Mutating a minibinder against a winged helix-turn-helix protein

The target was a winged helix-turn-helix DNA-binding protein from Streptosporangiaceae.

Target sequence: MTSDGDHPGRHSWTFLSNHAHVLACLDRDPDATMREVAAQVGITLRGVQAIVADLAREGYVHVERQGRRNHYTVLRDRPLRHPLERHASVGGLLGALRPEQAAHRADVG

Starting binder sequence: SSAEVEELAARILRLLMEAGAIKSPEEFEDIVEIFSELMRLYRRRERARSRREAEEIEEEIDDAYEGVVFYPSPEQLDELFSLLEEYERAAAQ

A model of the two together, with the target as the first chain:
Amino acid sequence: MTSDGDHPGRHSWTFLSNHAHVLACLDRDPDATMREVAAQVGITLRGVQAIVADLAREGYVHVERQGRRNHYTVLRDRPLRHPLERHASVGGLLGALRPEQAAHRADVG
Amino acid sequence: SSAEVEELAARILRLLMEAGAIKSPEEFEDIVEIFSELMRLYRRRERARSRREAEEIEEEIDDAYEGVVFYPSPEQLDELFSLLEEYERAAAQ
Repeated sequence: MTSDGDHPGRHSWTFLSNHAHVLACLDRDPDATMREVAAQVGITLRGVQAIVADLAREGYVHVERQGRRNHYTVLRDRPLRHPLERHASVGGLLGALRPEQAAHRADVG
Repeated sequence: SSAEVEELAARILRLLMEAGAIKSPEEFEDIVEIFSELMRLYRRRERARSRREAEEIEEEIDDAYEGVVFYPSPEQLDELFSLLEEYERAAAQ
């Protein structure tokens, strides 16, 4: 990695795993296709499929099949997995990743 | 025969449940339709006469997998396709 940050497509690392990125996509759009998620995360379709299977198996996402498509529900109350993170919830993580919409979010209580 | 169709359906259902591709027997018809479509798409891909045609079929395969979260292993998929061929032939009689 050079010090030239003008190459965003050549990032050597990110702060969050692609599991977190997929969670964020599905939380934002529960009806997203895996192809749409792959485009947003910047990984292959097969990569998204494997991540969704992990998340569903581990109880982080509930998948309801609606014909040939899926509806996703992110289980926001679940704790994060790593010992450094497990006092935080999925909802806490995803909240930190969303653009601020203070008026709308302030009324949730 | 009717007994053959029922036996093949039961074997297909068990395989789909073992692979995790199906949550309950109620999904059987929908999931079987998906995998039957996949079987035909894989055959078409093997017969593709150009790179462009193969890529178009690959996109159709990707789209057909949209509603499948847990994939059969390669060995399970081979067995599933073999059973589906027999099932479709028996059901057509």

Every structure and binding outcome here was a prediction from a modeled interface, and none was measured.

We began with the binder's Glu46 to Arg and Phe70 to Ile: predicted to be unfavorable for binding. Glu46 had made no steady contact, whereas Phe70, in a loop, had rested on the target's Ala53, Ala56 and Arg57. The variant could not be placed reliably on the target. Isoleucine may have covered that helical surface less well than a flat ring, though either mutation could have been responsible.

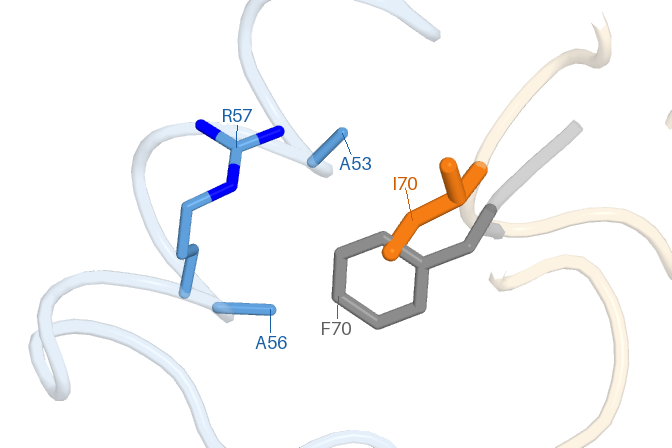
Phe70 to Ile near the target's Ala53, Ala56 and Arg57, with the old side chain gray, the new one orange and target residues blue. In every panel, a dashed line is a polar contact in that particular model; the text follows the consensus of the predictions, so the two can differ.

Let's talk about round two, Gly67 to Asp. It hurt predicted binding. Gly67, in the binder's third helix, had formed a backbone-to-backbone hydrogen bond with the target's Arg68, and the variant had no dependable pose. Such a close approach of two main chains probably left little room for a side chain, even an acid beside an arginine.

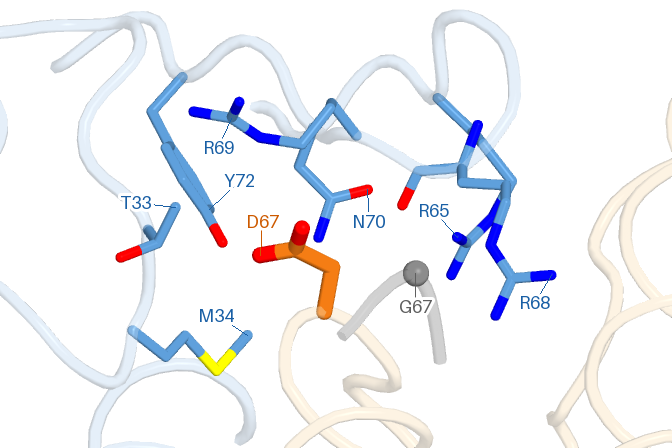
Gly67 to Asp, with the target's Arg65, Arg68 and Asn70.

In round three, the variant with Asp62 to Glu and Asp63 to Glu was predicted to be a worse binder than the running best. In the binder's third helix, Asp62 had packed against the target's Leu45, and Asp63 had formed a salt bridge with its Arg35. Both mutations kept the charge and added a methylene, yet the pose became uncertain, suggesting that length mattered at one or both sites.

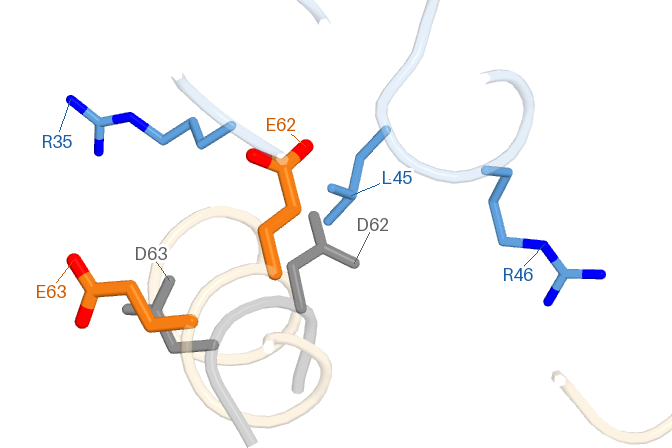
Asp62 to Glu and Asp63 to Glu, with the target's Arg35, Leu45 and Arg46.

In round four, predicted binding by the Glu66 to Tyr variant trailed far behind that of the running best. Glu66, also in the third helix, had packed on the target's Thr33 and hydrogen-bonded to the backbone of its Met34, while its own backbone bonded to the target's Asn70. No clear pose emerged with tyrosine. A carboxylate is well suited to accepting bonds from backbone amides, and a bulky neutral ring was probably a poor substitute.

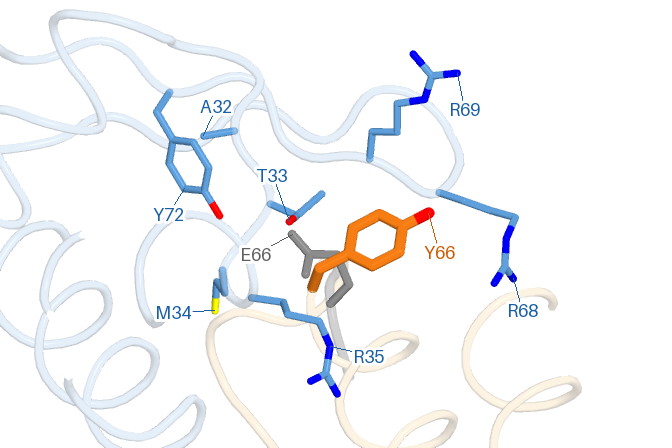
Glu66 to Tyr, with the target's Thr33, Met34 and Arg35.

Consider round five, Lys23 to Ile with Phe70 to His. Relative to the running best, predicted affinity was sharply lowered. The binder's Lys23, in a loop, had hydrogen-bonded to the backbone of the target's Val63, which an isoleucine side chain cannot do. Histidine offered the target's alanines a smaller, more polar ring. Either change might explain why the model could not settle on a pose.

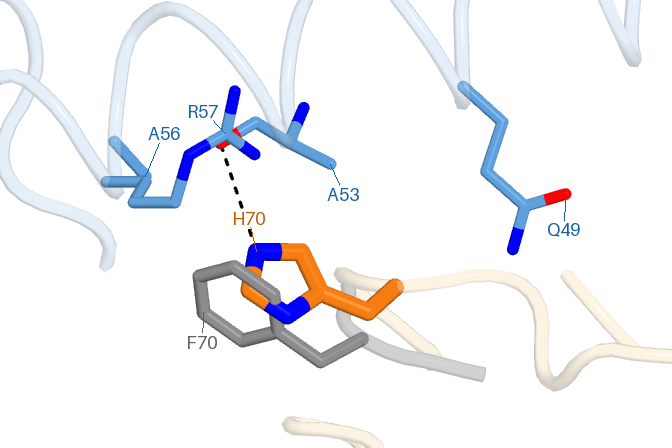
Phe70 to His, with the target's Ala53, Ala56 and Arg57.

Round six brought Glu37 to Asn and Glu66 to Leu: strongly unfavorable in the prediction. Glu37, in the binder's second helix, had formed a salt bridge with the target's Arg68. Asparagine removed that charge, and leucine had no way to hydrogen-bond to the backbone of the target's Met34. The docking became unreliable, plausibly from losing acids that faced an arginine-rich surface.

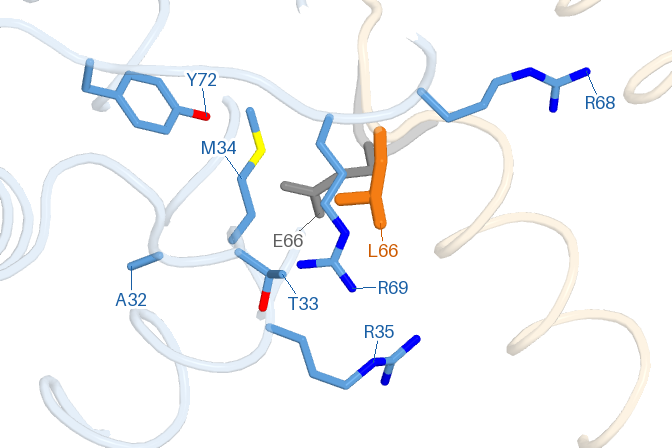
Glu66 to Leu, laid onto the earlier design's pose, with the target's Thr33, Met34 and Arg35.

Let's talk about round seven: Ile34 to Val, Asp62 to Glu and Phe70 to Arg. Together they badly hurt predicted binding. The binder's Ile34, in the second helix, had leaned on the target's Arg68, and valine shortened it. The longer acid returned beside the target's Leu45, and the new arginine put positive charge near the target's Arg57. Repulsion was plausible, but with several changes and no trustworthy pose, the cause stayed open.

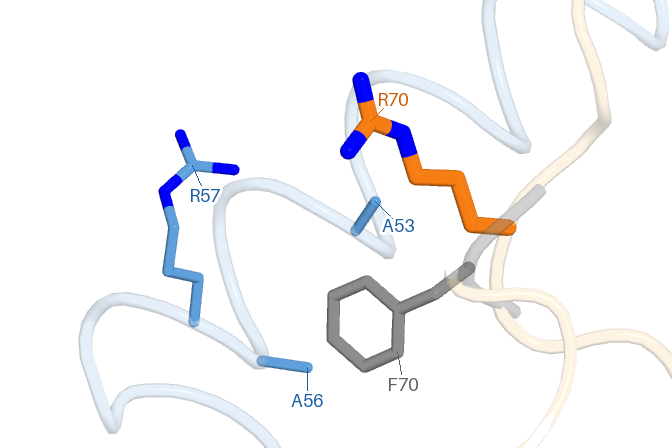
Phe70 to Arg, with the target's Ala53, Ala56 and Arg57.

In round eight, the variant with Lys23 to Gln, Glu59 to Asp and Glu66 to Arg was predicted to be a much worse binder than the running best. The binder's Glu59 had only grazed the target's Arg35, and glutamine could in principle have kept the hydrogen bond made by Lys23. Reversing the charge at position 66 therefore seemed the likeliest reason that no firm pose appeared, although it was not tested alone.

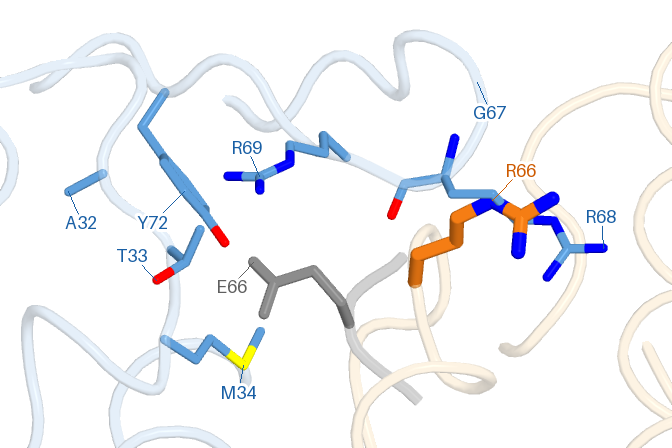
Glu66 to Arg, laid onto the earlier design's pose, with the target's Thr33, Met34 and Arg68.

In round nine, predicted binding by the variant with Phe70 to Ala and Tyr71 to Glu fell short of the running best. The binder's Tyr71 had packed against the target's Gln49 and hydrogen-bonded to it. With both neighboring rings gone, the loop presumably had less surface to lay against the target's helix, and its placement was uncertain. The starting design was still the running best.

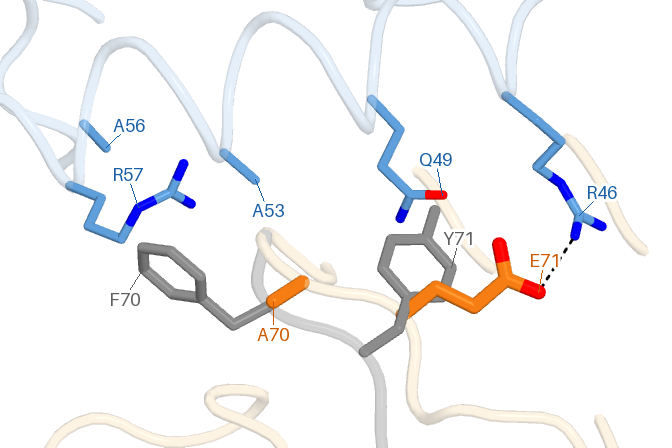
Phe70 to Ala and Tyr71 to Glu, with the target's Gln49, Ala53, Ala56 and Arg57.

Consider round ten: Asp30 to Ile, Ile31 to Met and Tyr65 to Phe. Predicted affinity was raised, and all three were carried forward. In the binder's second helix, Asp30 had only brushed the target's Arg65, whereas Ile30 packed on its Arg68. Met31 lay against the target's Arg65, as Ile31 had. In the third helix, Tyr65 had scarcely reached the target's Gln49, but Phe65 packed on both Gln49 and Arg46. Arginine has a hydrocarbon stem and a flat head that nonpolar groups can cover, so added packing may explain the gain, though no single mutation could claim it.

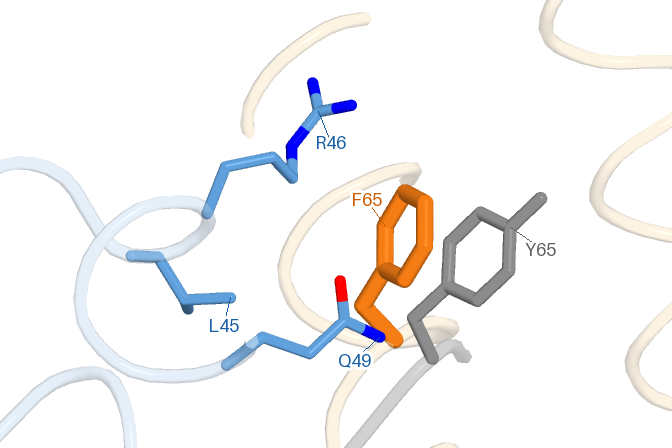
Tyr65 to Phe, with the target's Leu45, Arg46 and Gln49.

Round eleven tried Val69 to Met: predicted to be highly unfavorable. The binder's Val69, in the loop after the third helix, had nestled against the target's Val52 and Ala53. Methionine was also hydrophobic, yet it gave no convincing pose. The site probably suited a short, branched side chain better than a long one.

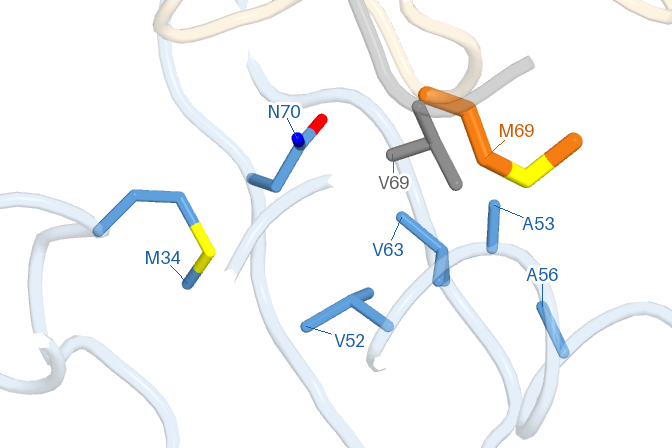
Val69 to Met, with the target's Val52, Ala53 and Val63.

Let's talk about round twelve: Ala21 to Glu, Ile61 to Lys and Gly67 to Gln. They severely hurt predicted binding, and the pose was in doubt. The backbone of the binder's Ala21 had bonded to the target's Arg65, and Ile61 had lightly touched its Arg46, where lysine would bring a like charge. Gly67 had made backbone hydrogen bonds with the target's Arg65 and Arg68. Given round two, crowding there was a reasonable suspect.

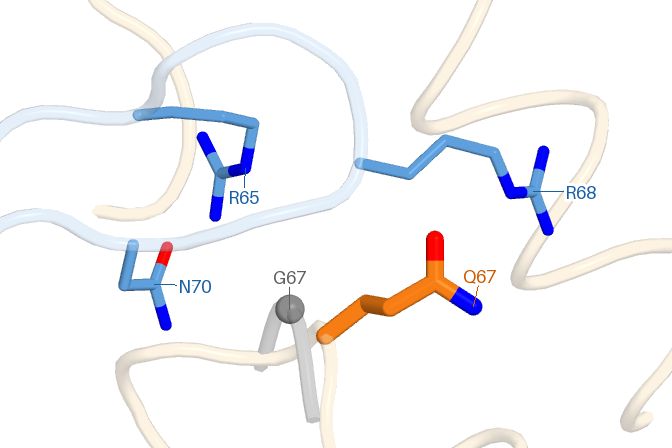
Gly67 to Gln, with the target's Arg65, Arg68 and Asn70.

In round thirteen, the variant with Glu33 to Arg and Glu66 to Asp was predicted to be a far weaker binder than the running best, with no secure pose. The binder's Glu33 had skimmed the target's Arg68, which an arginine might repel. Glu66 had been packing on the target's Thr33, Met34 and Arg69 while keeping its hydrogen bonds. Aspartate preserved the charge but may have been too short to reach the Met34 backbone.

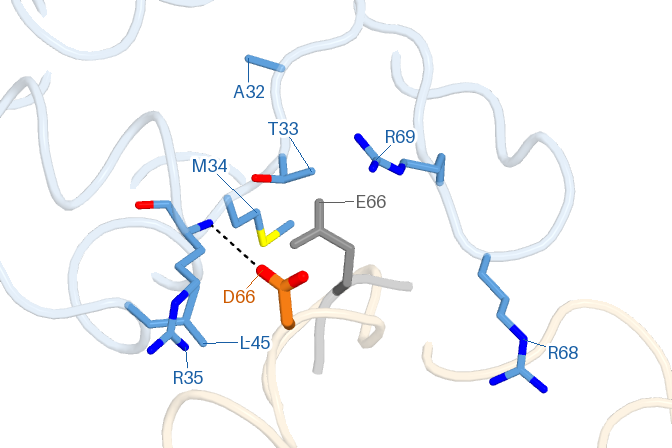
Glu66 to Asp, with the target's Thr33, Met34 and Arg69.

In round fourteen, predicted binding by the variant with Ile34 to Tyr, Glu59 to Tyr and Asp62 to Glu lagged far behind the running best. Bulky rings replaced the isoleucine lying on the target's Arg68 and the glutamate whose backbone bonded to its Arg35. The variant could not be docked with confidence. Asp62 to Glu, beside the target's Leu45, had again appeared in a losing variant, though never by itself.

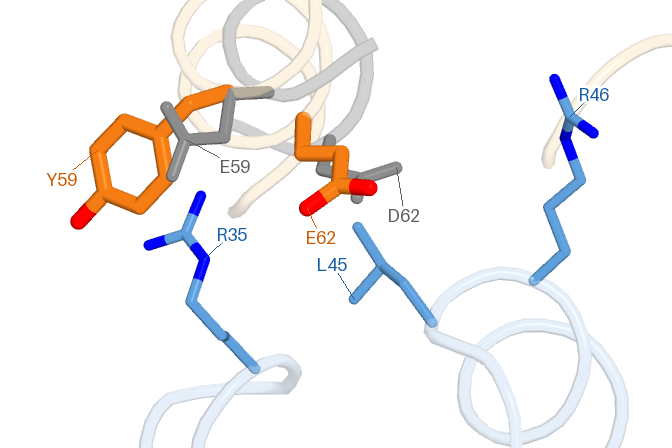
Asp62 to Glu and Glu59 to Tyr, with the target's Arg35, Leu45 and Arg46.

Consider round fifteen: Glu59 to Asp, Phe65 to Met and Val69 to Lys. Predicted affinity was greatly lowered, and no reliable pose remained. The acid near the target's Arg35 was shortened, and a flexible chain replaced the ring on its Arg46 and Gln49. Lysine put a long, charged side chain against the target's nonpolar Val52 and Ala53, which, in light of round eleven, may have been enough.

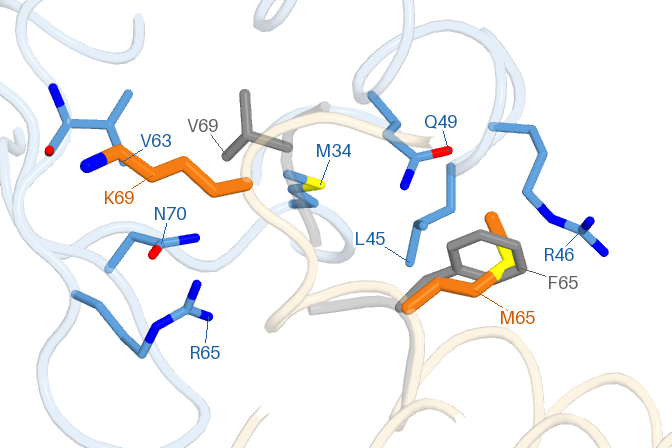
Val69 to Lys and Phe65 to Met, laid onto the earlier design's pose, with the target's Arg46, Gln49 and Val63.

Round sixteen tried Tyr71 to Pro: predicted to be favorable, and carried forward. In the running best, the binder's Tyr71 had kept only a glancing contact with the target's Gln49, whereas proline packed against it. Proline also restricts the backbone, so it may have steadied the loop carrying the binder's Val69 and Phe70.

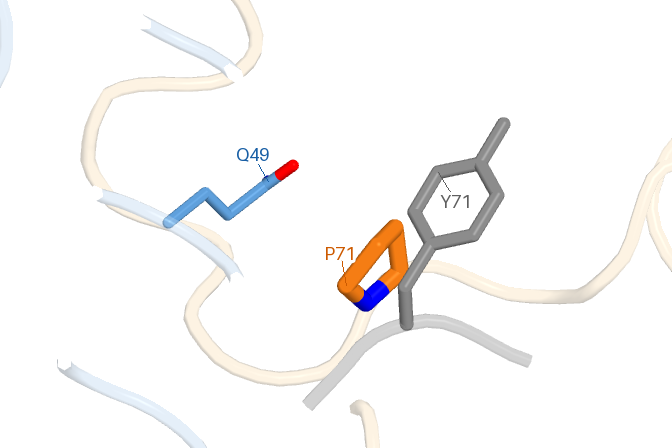
Tyr71 to Pro, with the target's Gln49.

Let's talk about round seventeen, Met39 to Arg with Phe65 to Leu. The pair helped predicted binding and was kept. Binder position 39, in the second helix, made no lasting contact before or after, and Leu65 packed on the target's Arg46 just as Phe65 had, so these contacts did not explain the gain. Elsewhere, the binder's Glu58 and Glu59 gained salt bridges to the target's Arg46 and Arg35, respectively, and Glu66 gained a hydrogen bond to that Arg35's backbone. Meanwhile, Glu66 lost its packing on the target's Arg69, and the binder's Val69 lost touch with the target's Val63. The third helix may have shifted to a better electrostatic fit.

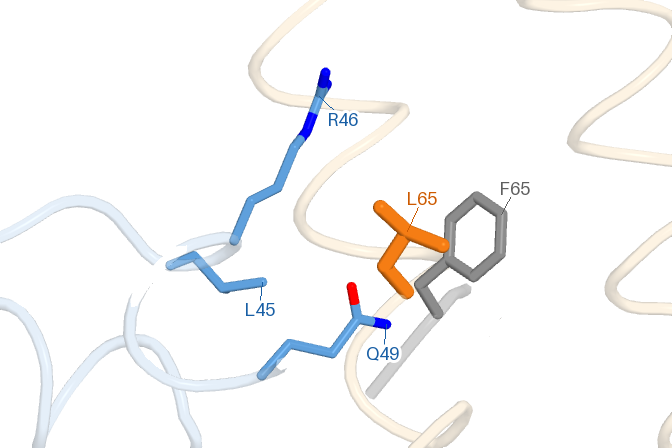
Phe65 to Leu, with the target's Leu45, Arg46 and Gln49.

In round eighteen, the variant with Ala21 to Ile and Leu65 to His was predicted to be a better binder than the running best, and replaced it. The binder's His65 still packed on the target's Arg46, and now also packed on its Gln49 and hydrogen-bonded to it. Ile21 lost the backbone bond that Ala21 had made to the target's Arg65. The binder's Val69 regained the target's Val63, while Lys23, Met31 and Glu58 lost their contacts with the target's Val63, Arg65 and Arg46, respectively. A ring that could both pack and hydrogen-bond plausibly outweighed those losses, although histidine was not tested alone.

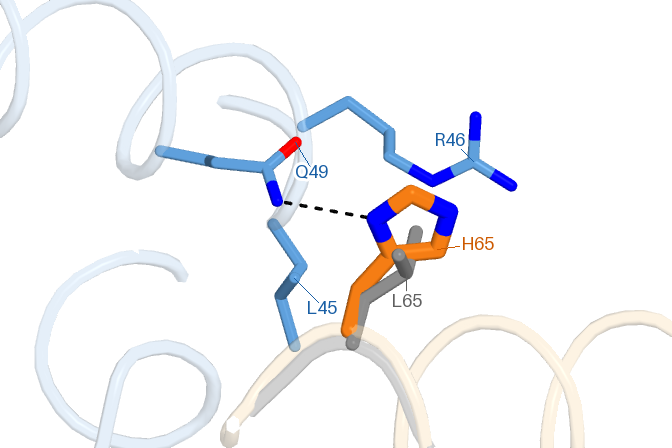
Leu65 to His, with the target's Leu45, Arg46 and Gln49.

That variant was the best overall, with a confidently modeled interface and far better predicted binding than the start. It carried Ala21 to Ile, Asp30 to Ile, Ile31 to Met, Met39 to Arg, Tyr65 to His and Tyr71 to Pro.

Final binder sequence: SSAEVEELAARILRLLMEAGIIKSPEEFEIMVEIFSELRRLYRRRERARSRREAEEIEEEIDDAHEGVVFPPSPEQLDELFSLLEEYERAAAQ

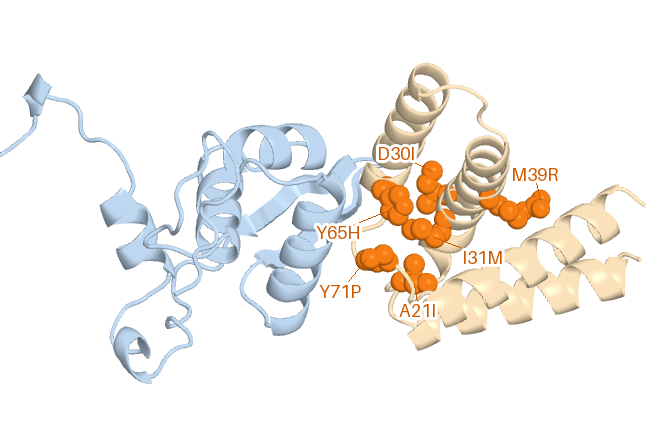
The whole final complex, with the target pale blue, the binder pale orange and side chains that differ from the start as orange spheres.

So what did this target want? The predictions favored an acidic binder face against its arginines, with Glu27 paired to the target's Arg65, Glu37 to its Arg68, Glu59 and Asp63 to its Arg35, and Asp62 to its Arg46. At the center, they favored the binder's Glu66 for reaching the backbone of the target's Met34 and Arg35, and Gly67 for letting the main chains meet.

Around that center, they favored well-fitted packing: the binder's Ile34 on the target's Arg68, a compact Val69 by its Val63, Phe70 over its Ala53 and Ala56, and Pro71 against its Gln49. Binder position 65 accepted several side chains on the target's Arg46, and the best design used a histidine that also bonded to Gln49. The predictions argued against replacing the binder's Glu66, adding a side chain at 67 or lengthening Val69. Less directly, since those mutations came in combinations, they argued against replacing Phe70, lengthening Asp62 or bringing positive charge near the target's arginines.